Interviewer: The surface this nanobody covers on its target, a RidA family protein from Stutzerimonas nitrititolerans, is made of two helical stretches and a neighbouring loop.

The target sequence is MDGVPVVLGRRSLPSAGADRHQRLPARIAGQGGETADGWLSALFCEQVRQALKNLCTAIEAVGGSPQQIAKLTVLIVDHSEARLQVFGEELVHALGRGPKPACTLIPVPRLALDGMLFEVEAVVLLDEV

The starting nanobody, numbered sequentially rather than by an antibody scheme, is QVQLQESGGGLVQPGGSLRLSCAASGRTSSTSSMGWFRQAPGKGREFVASITGRGGATDYTDSVKGRFTISRDNAKNTMYLQMNNLKPEDTATYYCARHDYTPDGSPGDERYHWGQGTQVTVSS

A model of the two together, with the target as the first chain:
Amino acid sequence: MDGVPVVLGRRSLPSAGADRHQRLPARIAGQGGETADGWLSALFCEQVRQALKNLCTAIEAVGGSPQQIAKLTVLIVDHSEARLQVFGEELVHALGRGPKPACTLIPVPRLALDGMLFEVEAVVLLDEV
Amino acid sequence: QVQLQESGGGLVQPGGSLRLSCAASGRTSSTSSMGWFRQAPGKGREFVASITGRGGATDYTDSVKGRFTISRDNAKNTMYLQMNNLKPEDTATYYCARHDYTPDGSPGDERYHWGQGTQVTVSS
């Protein structure tokens, strides 16, 4: 294992495709809070909001929807219970009220770029054609 | 279209208190996140505190936790920073910032609107 949590969401496929109800896991690369032109807010809450928007966009680009998220992993710099509350508020706004996917939250010393405070990755279960 | 005006800065002795205000005028939204930043001479602008528009959740840089309190009064379109037990290292120009949104709640230019700044000097 690579020292960070990894959710392996896959299904064994029958050798004969007996039906079309199989779902395939897709891993959505970690999304930070950068806008399309690369600007990054200094506010944690705005990075969370933008990162969740970026995540939903990436899911839709591969033909999924946010309702198909099976697992979230979030990375938070300088984590605190206040930042947990901010994440929770933004998650409800982004995904609506229904049941939330399993989520692992990992406090980290820093992320890839200076100023990054939040990153989210997802495993989604896509419908086959 | 949003204008921000800081006030409440000044000269204060260590251990003293100040309350900064940031009044917003023009087009505003209760869902906008707002924050305080500061810049000491020769340094970059650093985050101090923020408050969300949706639920009022607050966030603070470590060096001010327990001493500074951010709040907002949506009826007056004003954000406050109560600064207690001030230290010389808190000396800086303080700026308020507001992250605005389009009318449909989407991020607008994804940029801050900044005030002009108010000076806080803590000296013994």

How do they meet?

Designer: CDR2 lies against the helices, while CDR3 reaches the loop and the adjoining helix. Structures and binding changes alike are computed predictions, not laboratory measurements. Each variant is made from the template, the best nanobody so far.

Interviewer: What about glutamate in place of Pro107, aspartate in place of Glu110 and tryptophan in place of Tyr112, all in CDR3?

Designer: That is a poorer predicted binder, with no reliable placement. Tyr112 hydrogen-bonds to the target's Ser41 and the backbone of Ala42 and Leu43. Tryptophan may fit that loop badly, though its effect isn't isolated.

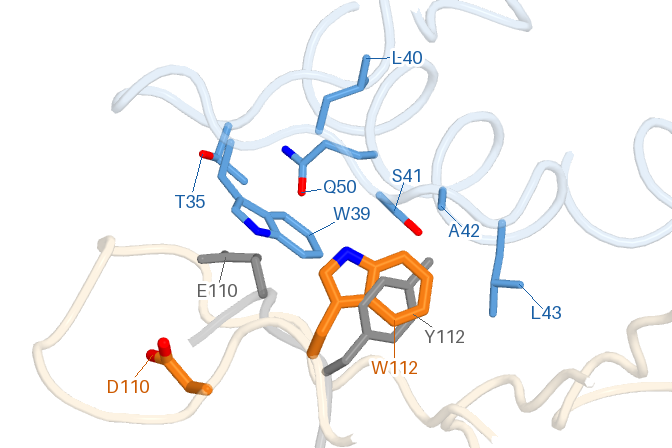
Tryptophan in place of Tyr112 and aspartate in place of Glu110, old side chains gray and new orange, with target residues including Trp39 and Ser41 blue. Throughout, dashed lines are the polar contacts of just the one model drawn; the discussion ignores those that don't recur across predictions.

Interviewer: And asparagine in place of both Arg54 and Pro107, with glutamine in place of Tyr101?

Designer: They are expected to reduce affinity, and the pose is uncertain. CDR2's Arg54 forms a salt bridge with target Glu90, and CDR3's Tyr101 hydrogen-bonds to target Glu46 and Arg49. Losing either could matter.

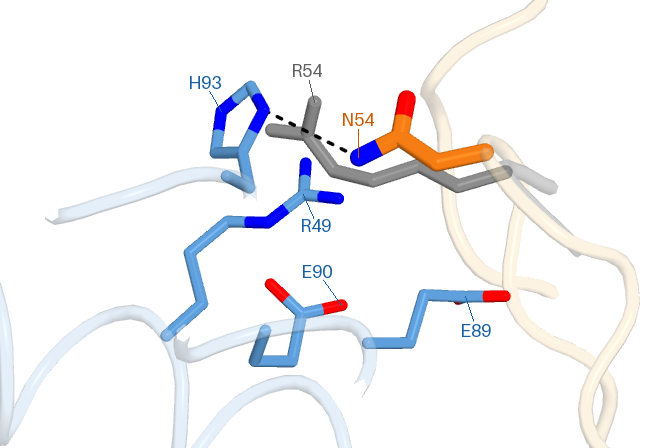
Asparagine in place of Arg54, near target Glu90 and His93.

Interviewer: Phenylalanine in place of Arg111?

Designer: This is expected to be a weaker binder. Arg111, in CDR3, rests on target Trp39 and pairs with Asp37. The new contacts are unclear, but a neutral ring cannot keep that salt bridge.

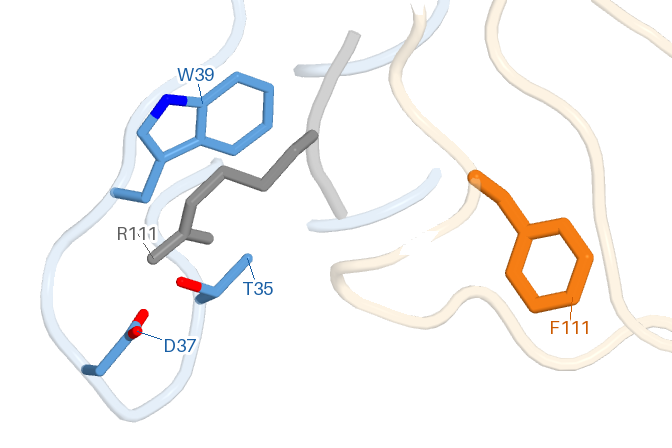
Phenylalanine in place of Arg111, overlaid on the template's pose, near target Asp37 and Trp39.

Interviewer: Leucine in place of His99, aspartate in place of Tyr101 and tyrosine in place of Glu110?

Designer: A poorer predicted binder, without a settled position. His99 and Tyr101 both touch target Glu46, so aspartate might be repelled there.

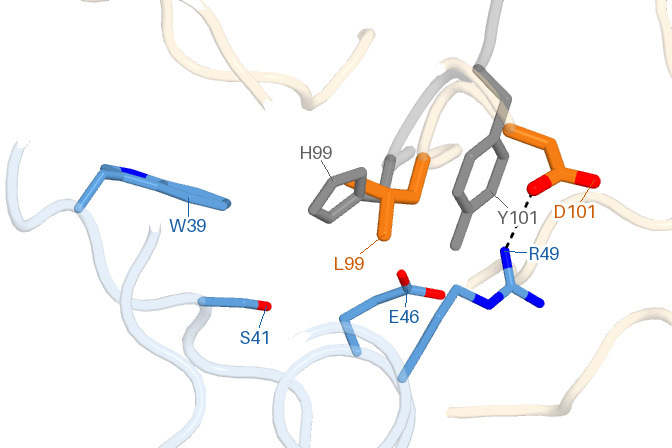
Aspartate in place of Tyr101 and leucine in place of His99, near target Trp39 and Glu46.

Interviewer: What does tryptophan in place of Arg111 do?

Designer: It is expected to reduce affinity. A larger ring could in principle stack on target Trp39, but no dependable arrangement emerges.

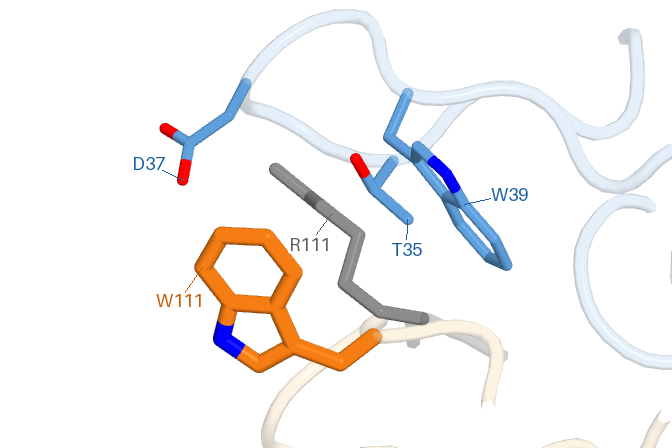
Tryptophan in place of Arg111, beside target Asp37 and Trp39.

Interviewer: And tyrosine in place of Arg111?

Designer: Also a poorer predicted binder, uncertainly placed. All three aromatics remove the charge facing target Asp37, suggesting that it matters in this template.

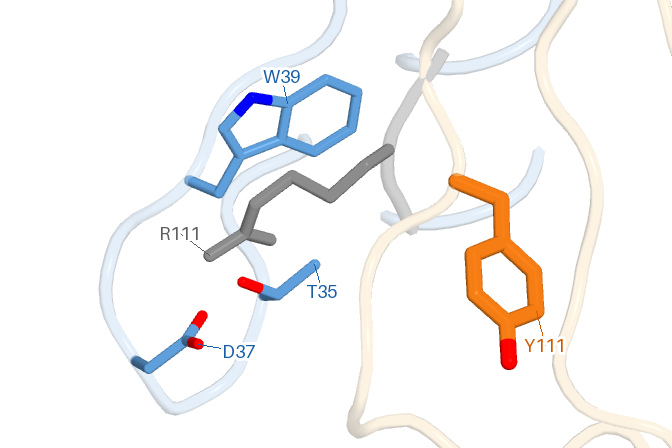
Tyrosine in place of Arg111, with target Thr35, Asp37 and Trp39.

Interviewer: Leucine in place of Glu110?

Designer: The variant is expected to be a weaker binder, and its pose is unresolved. Glu110 has no consistent target partner here, so contacts don't explain this.

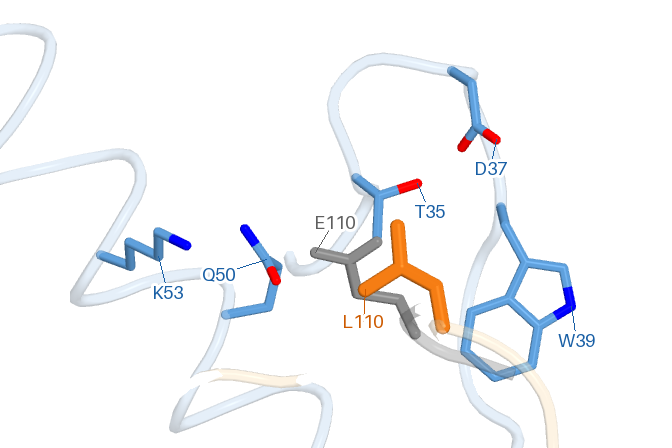
Leucine in place of Glu110, near target Thr35 and Trp39.

Interviewer: How about leucine in place of His99, tyrosine in place of Asp104 and glycine in place of Glu110?

Designer: Together they are expected to reduce affinity, leaving the placement doubtful. Of the three, only His99 steadily touches the target, at Trp39 and Glu46, although glycine might also loosen CDR3.

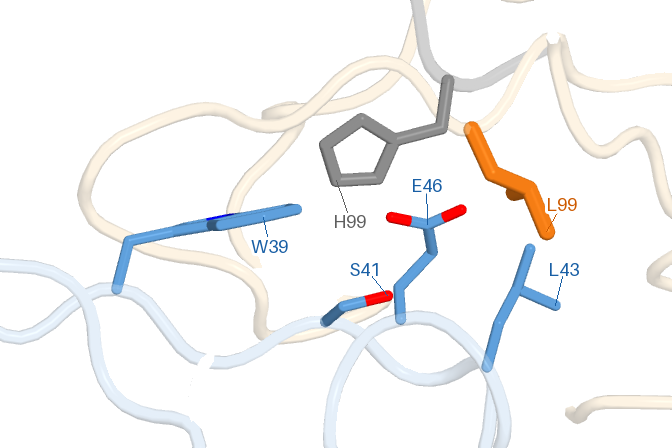
Leucine in place of His99, overlaid on the template's pose, near target Trp39 and Glu46.

Interviewer: Asparagine in place of His99, alone?

Designer: That gives a poorer predicted binder with no trustworthy pose. Perhaps the amide loses the ring's packing against target Trp39 while still burying polar atoms.

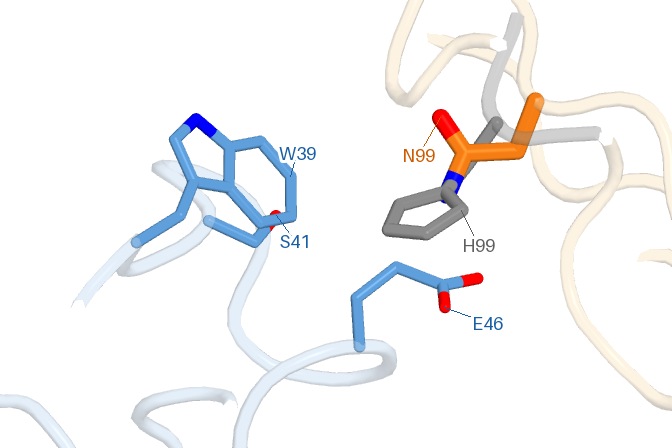
Asparagine in place of His99, with target Trp39, Ser41 and Glu46.

Interviewer: Tryptophan in place of Thr31, histidine in place of Thr52 and phenylalanine in place of Glu110?

Designer: This is expected to be a weaker binder, of uncertain geometry. CDR1's Thr31 only grazes target Arg49, but CDR2's Thr52 sits against target Cys45 and Val86, where histidine may be too bulky.

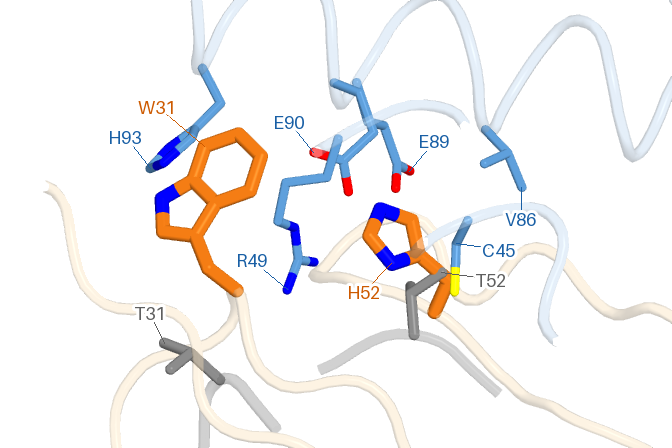
Histidine in place of Thr52 and tryptophan in place of Thr31, near target Cys45, Arg49 and Val86.

Interviewer: Lysine in place of Gly55, proline in place of Gly56 and phenylalanine in place of Tyr101?

Designer: A poorer predicted binder, not convincingly docked, so the starting design remains the template. The glycines merely brush target Glu89 but may let CDR2 turn, and phenylalanine lacks tyrosine's hydrogen-bonding hydroxyl. These possibilities can't be separated.

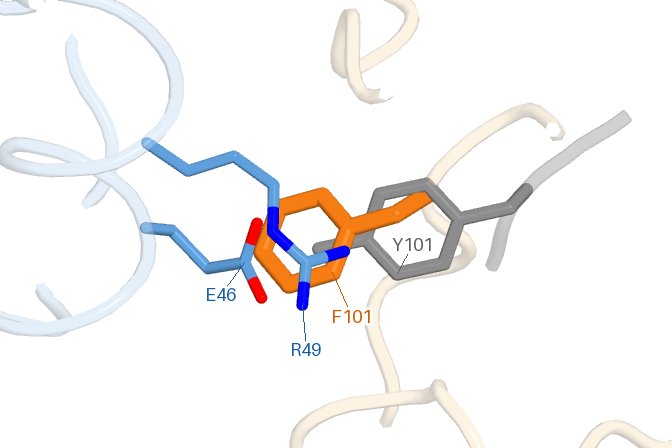
Phenylalanine in place of Tyr101, overlaid on the template's pose, near target Glu46 and Arg49.

Interviewer: What about isoleucine in place of Asp59?

Designer: It is expected to be a far stronger binder, and becomes the template. In CDR2, Asp59 forms a salt bridge with target Arg83, whereas isoleucine nestles against the target's Phe44, Ala82, Arg83 and Val86. That patch is largely nonpolar, so a branched hydrocarbon probably suits it better than a charge. Elsewhere, framework Trp114 gains contact with target Ala42. The gain comes even though the nanobody's Thr52 and Tyr101 lose hydrogen bonds to target Glu89 and Glu46, respectively.

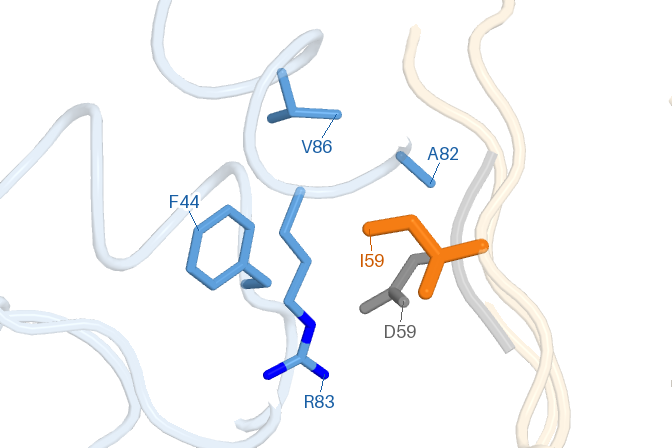
Isoleucine in place of Asp59, with target Phe44, Ala82, Arg83 and Val86.

Interviewer: Arginine in place of Ala97?

Designer: That is expected to reduce affinity sharply, with no credible pose. Ala97, at the base of CDR3, lightly touches target Leu43. A long, charged side chain probably cannot be accommodated there.

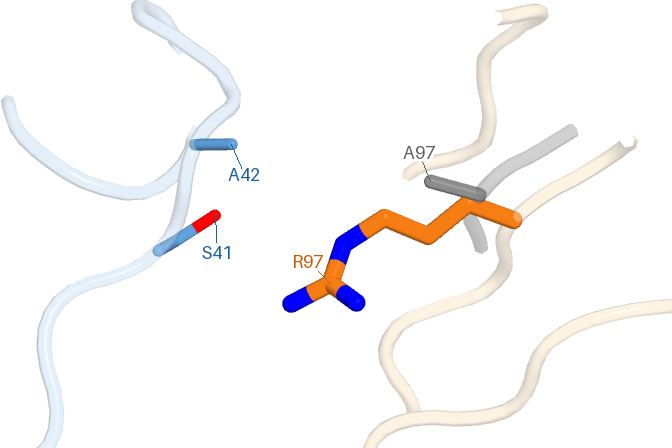
Arginine in place of Ala97, near target Ser41 and Ala42.

Interviewer: Alanine in place of His99, arginine in place of Asp104 and aspartate in place of Tyr112?

Designer: This is a better predicted binder, and all three mutations carry forward. Ala99 keeps contact with target Glu46 but gives up Trp39 and Ser41. In the outgoing template, Tyr112 simply leans on the target loop; Asp112 hydrogen-bonds to its Ser41 and the backbone of Ala42. A carboxylate is a good acceptor for hydroxyl and backbone NH groups, which may help. Position 104 has no lasting target contact either way, and no single mutation can take the credit.

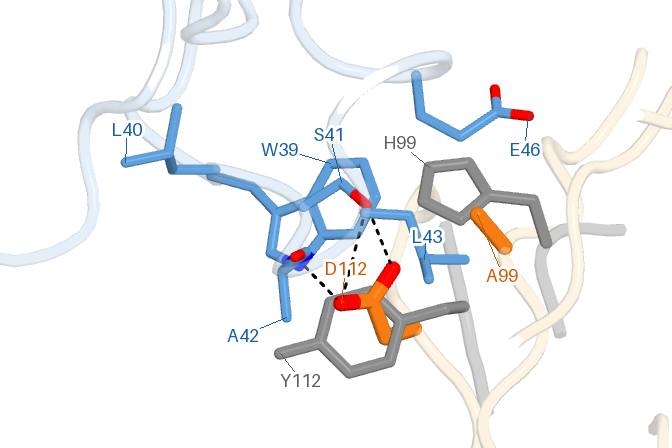
Aspartate in place of Tyr112 and alanine in place of His99, near target Trp39, Ser41, Ala42 and Glu46.

Interviewer: Methionine in place of Arg54?

Designer: It is expected to be a weaker binder. Methionine still touches target His93 and avoids the like charge of Arg49, but loses the Glu90 salt bridge and the His93 hydrogen bond. Those losses apparently outweigh both that relief and a new contact between the nanobody's Ala57 and target Gln85.

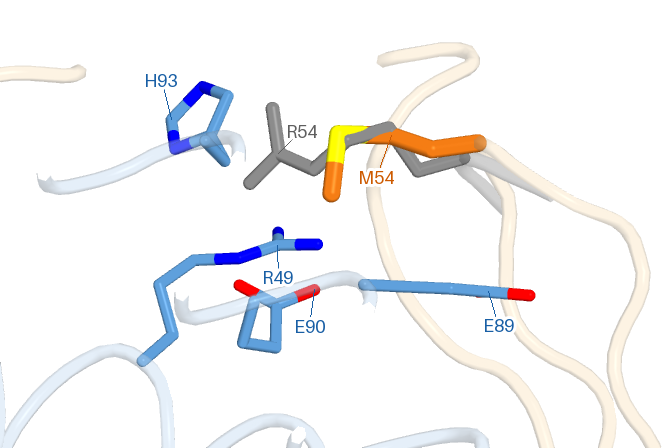
Methionine in place of Arg54, with target Arg49, Glu90 and His93.

Interviewer: Aspartate in place of Thr31, with arginine in place of both Ser50 and Gly108?

Designer: A far poorer predicted binder, which can't be placed reliably. In the template, the backbones of Thr31 and Gly108 hydrogen-bond to target Arg49 and Asp37, respectively, and Ser50 skims target Leu43. Arginine at position 50 may crowd the interface, though the other mutations could contribute.

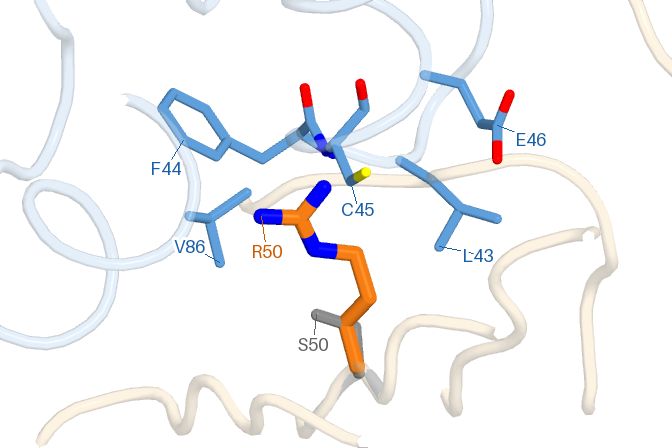
Arginine in place of Ser50, overlaid on the template's pose, near target Leu43, Phe44 and Glu46.

Interviewer: And arginine in place of Tyr101?

Designer: This is expected to enhance affinity, and it joins the template. Tyrosine here hydrogen-bonds to target Glu46. Arginine forms a salt bridge with that glutamate and hydrogen-bonds to its backbone and to target Gln50. Its charge and reach seem to compensate for having the target's Arg49 nearby.

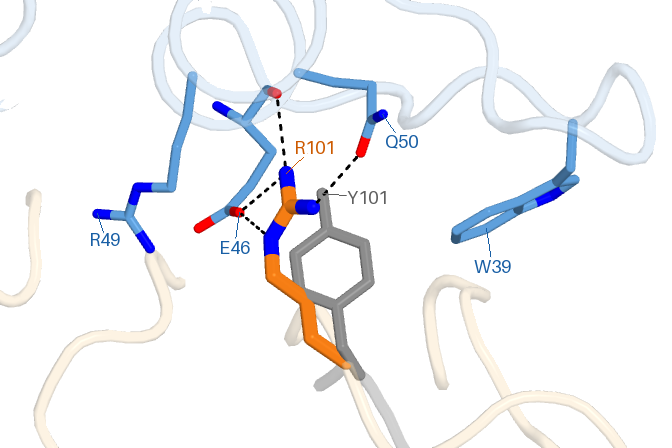
Arginine in place of Tyr101, with target Glu46, Arg49 and Gln50.

Interviewer: Lysine in place of Arg104?

Designer: Predicted affinity is essentially unchanged, so the template keeps arginine. Both are positive, and neither holds a contact with the target.

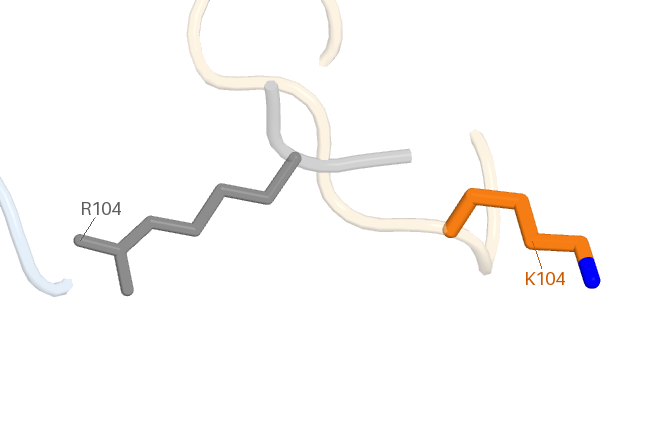
Lysine in place of Arg104, with the template overlaid on the variant's pose and no target residue close enough to draw.

Interviewer: Which design comes out best overall?

Designer: The one carrying Ile59, Ala99, Arg101, Arg104 and Asp112. It is expected to be a far stronger binder than the start, with a confidently modelled interface.

Its sequence is QVQLQESGGGLVQPGGSLRLSCAASGRTSSTSSMGWFRQAPGKGREFVASITGRGGATIYTDSVKGRFTISRDNAKNTMYLQMNNLKPEDTATYYCARADRTPRGSPGDERDHWGQGTQVTVSS

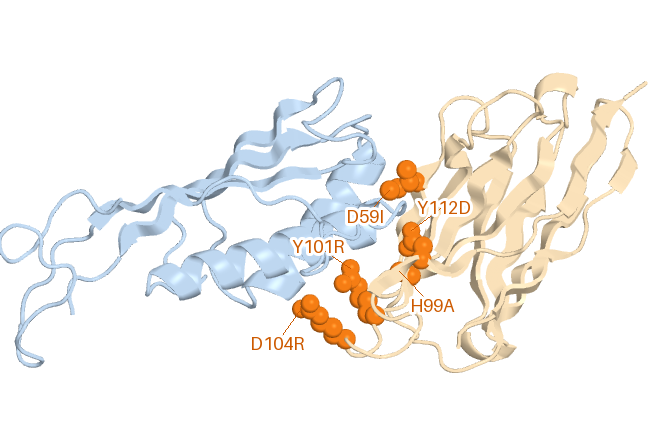
The final complex, with the target pale blue, the nanobody pale orange and mutated side chains as orange spheres.

Interviewer: So what does this target want from a binder?

Designer: The predictions favor a branched nonpolar residue at position 59, against the target's Phe44 and Val86, and arginines at 54 and 101, facing target Glu90 and Glu46. Along the target's loop, they favor keeping Arg111 against Trp39 and, as part of a combination, a hydrogen-bond acceptor at 112 with a small residue at 99. Framework Phe37 and Trp114 cover target Ala42.

They disfavor aromatics at 111, removing the charge at 54, and arginine near target Leu43, at position 97 and possibly 50. Even a residue without an evident partner, like the starting nanobody's Glu110, is not necessarily free to change.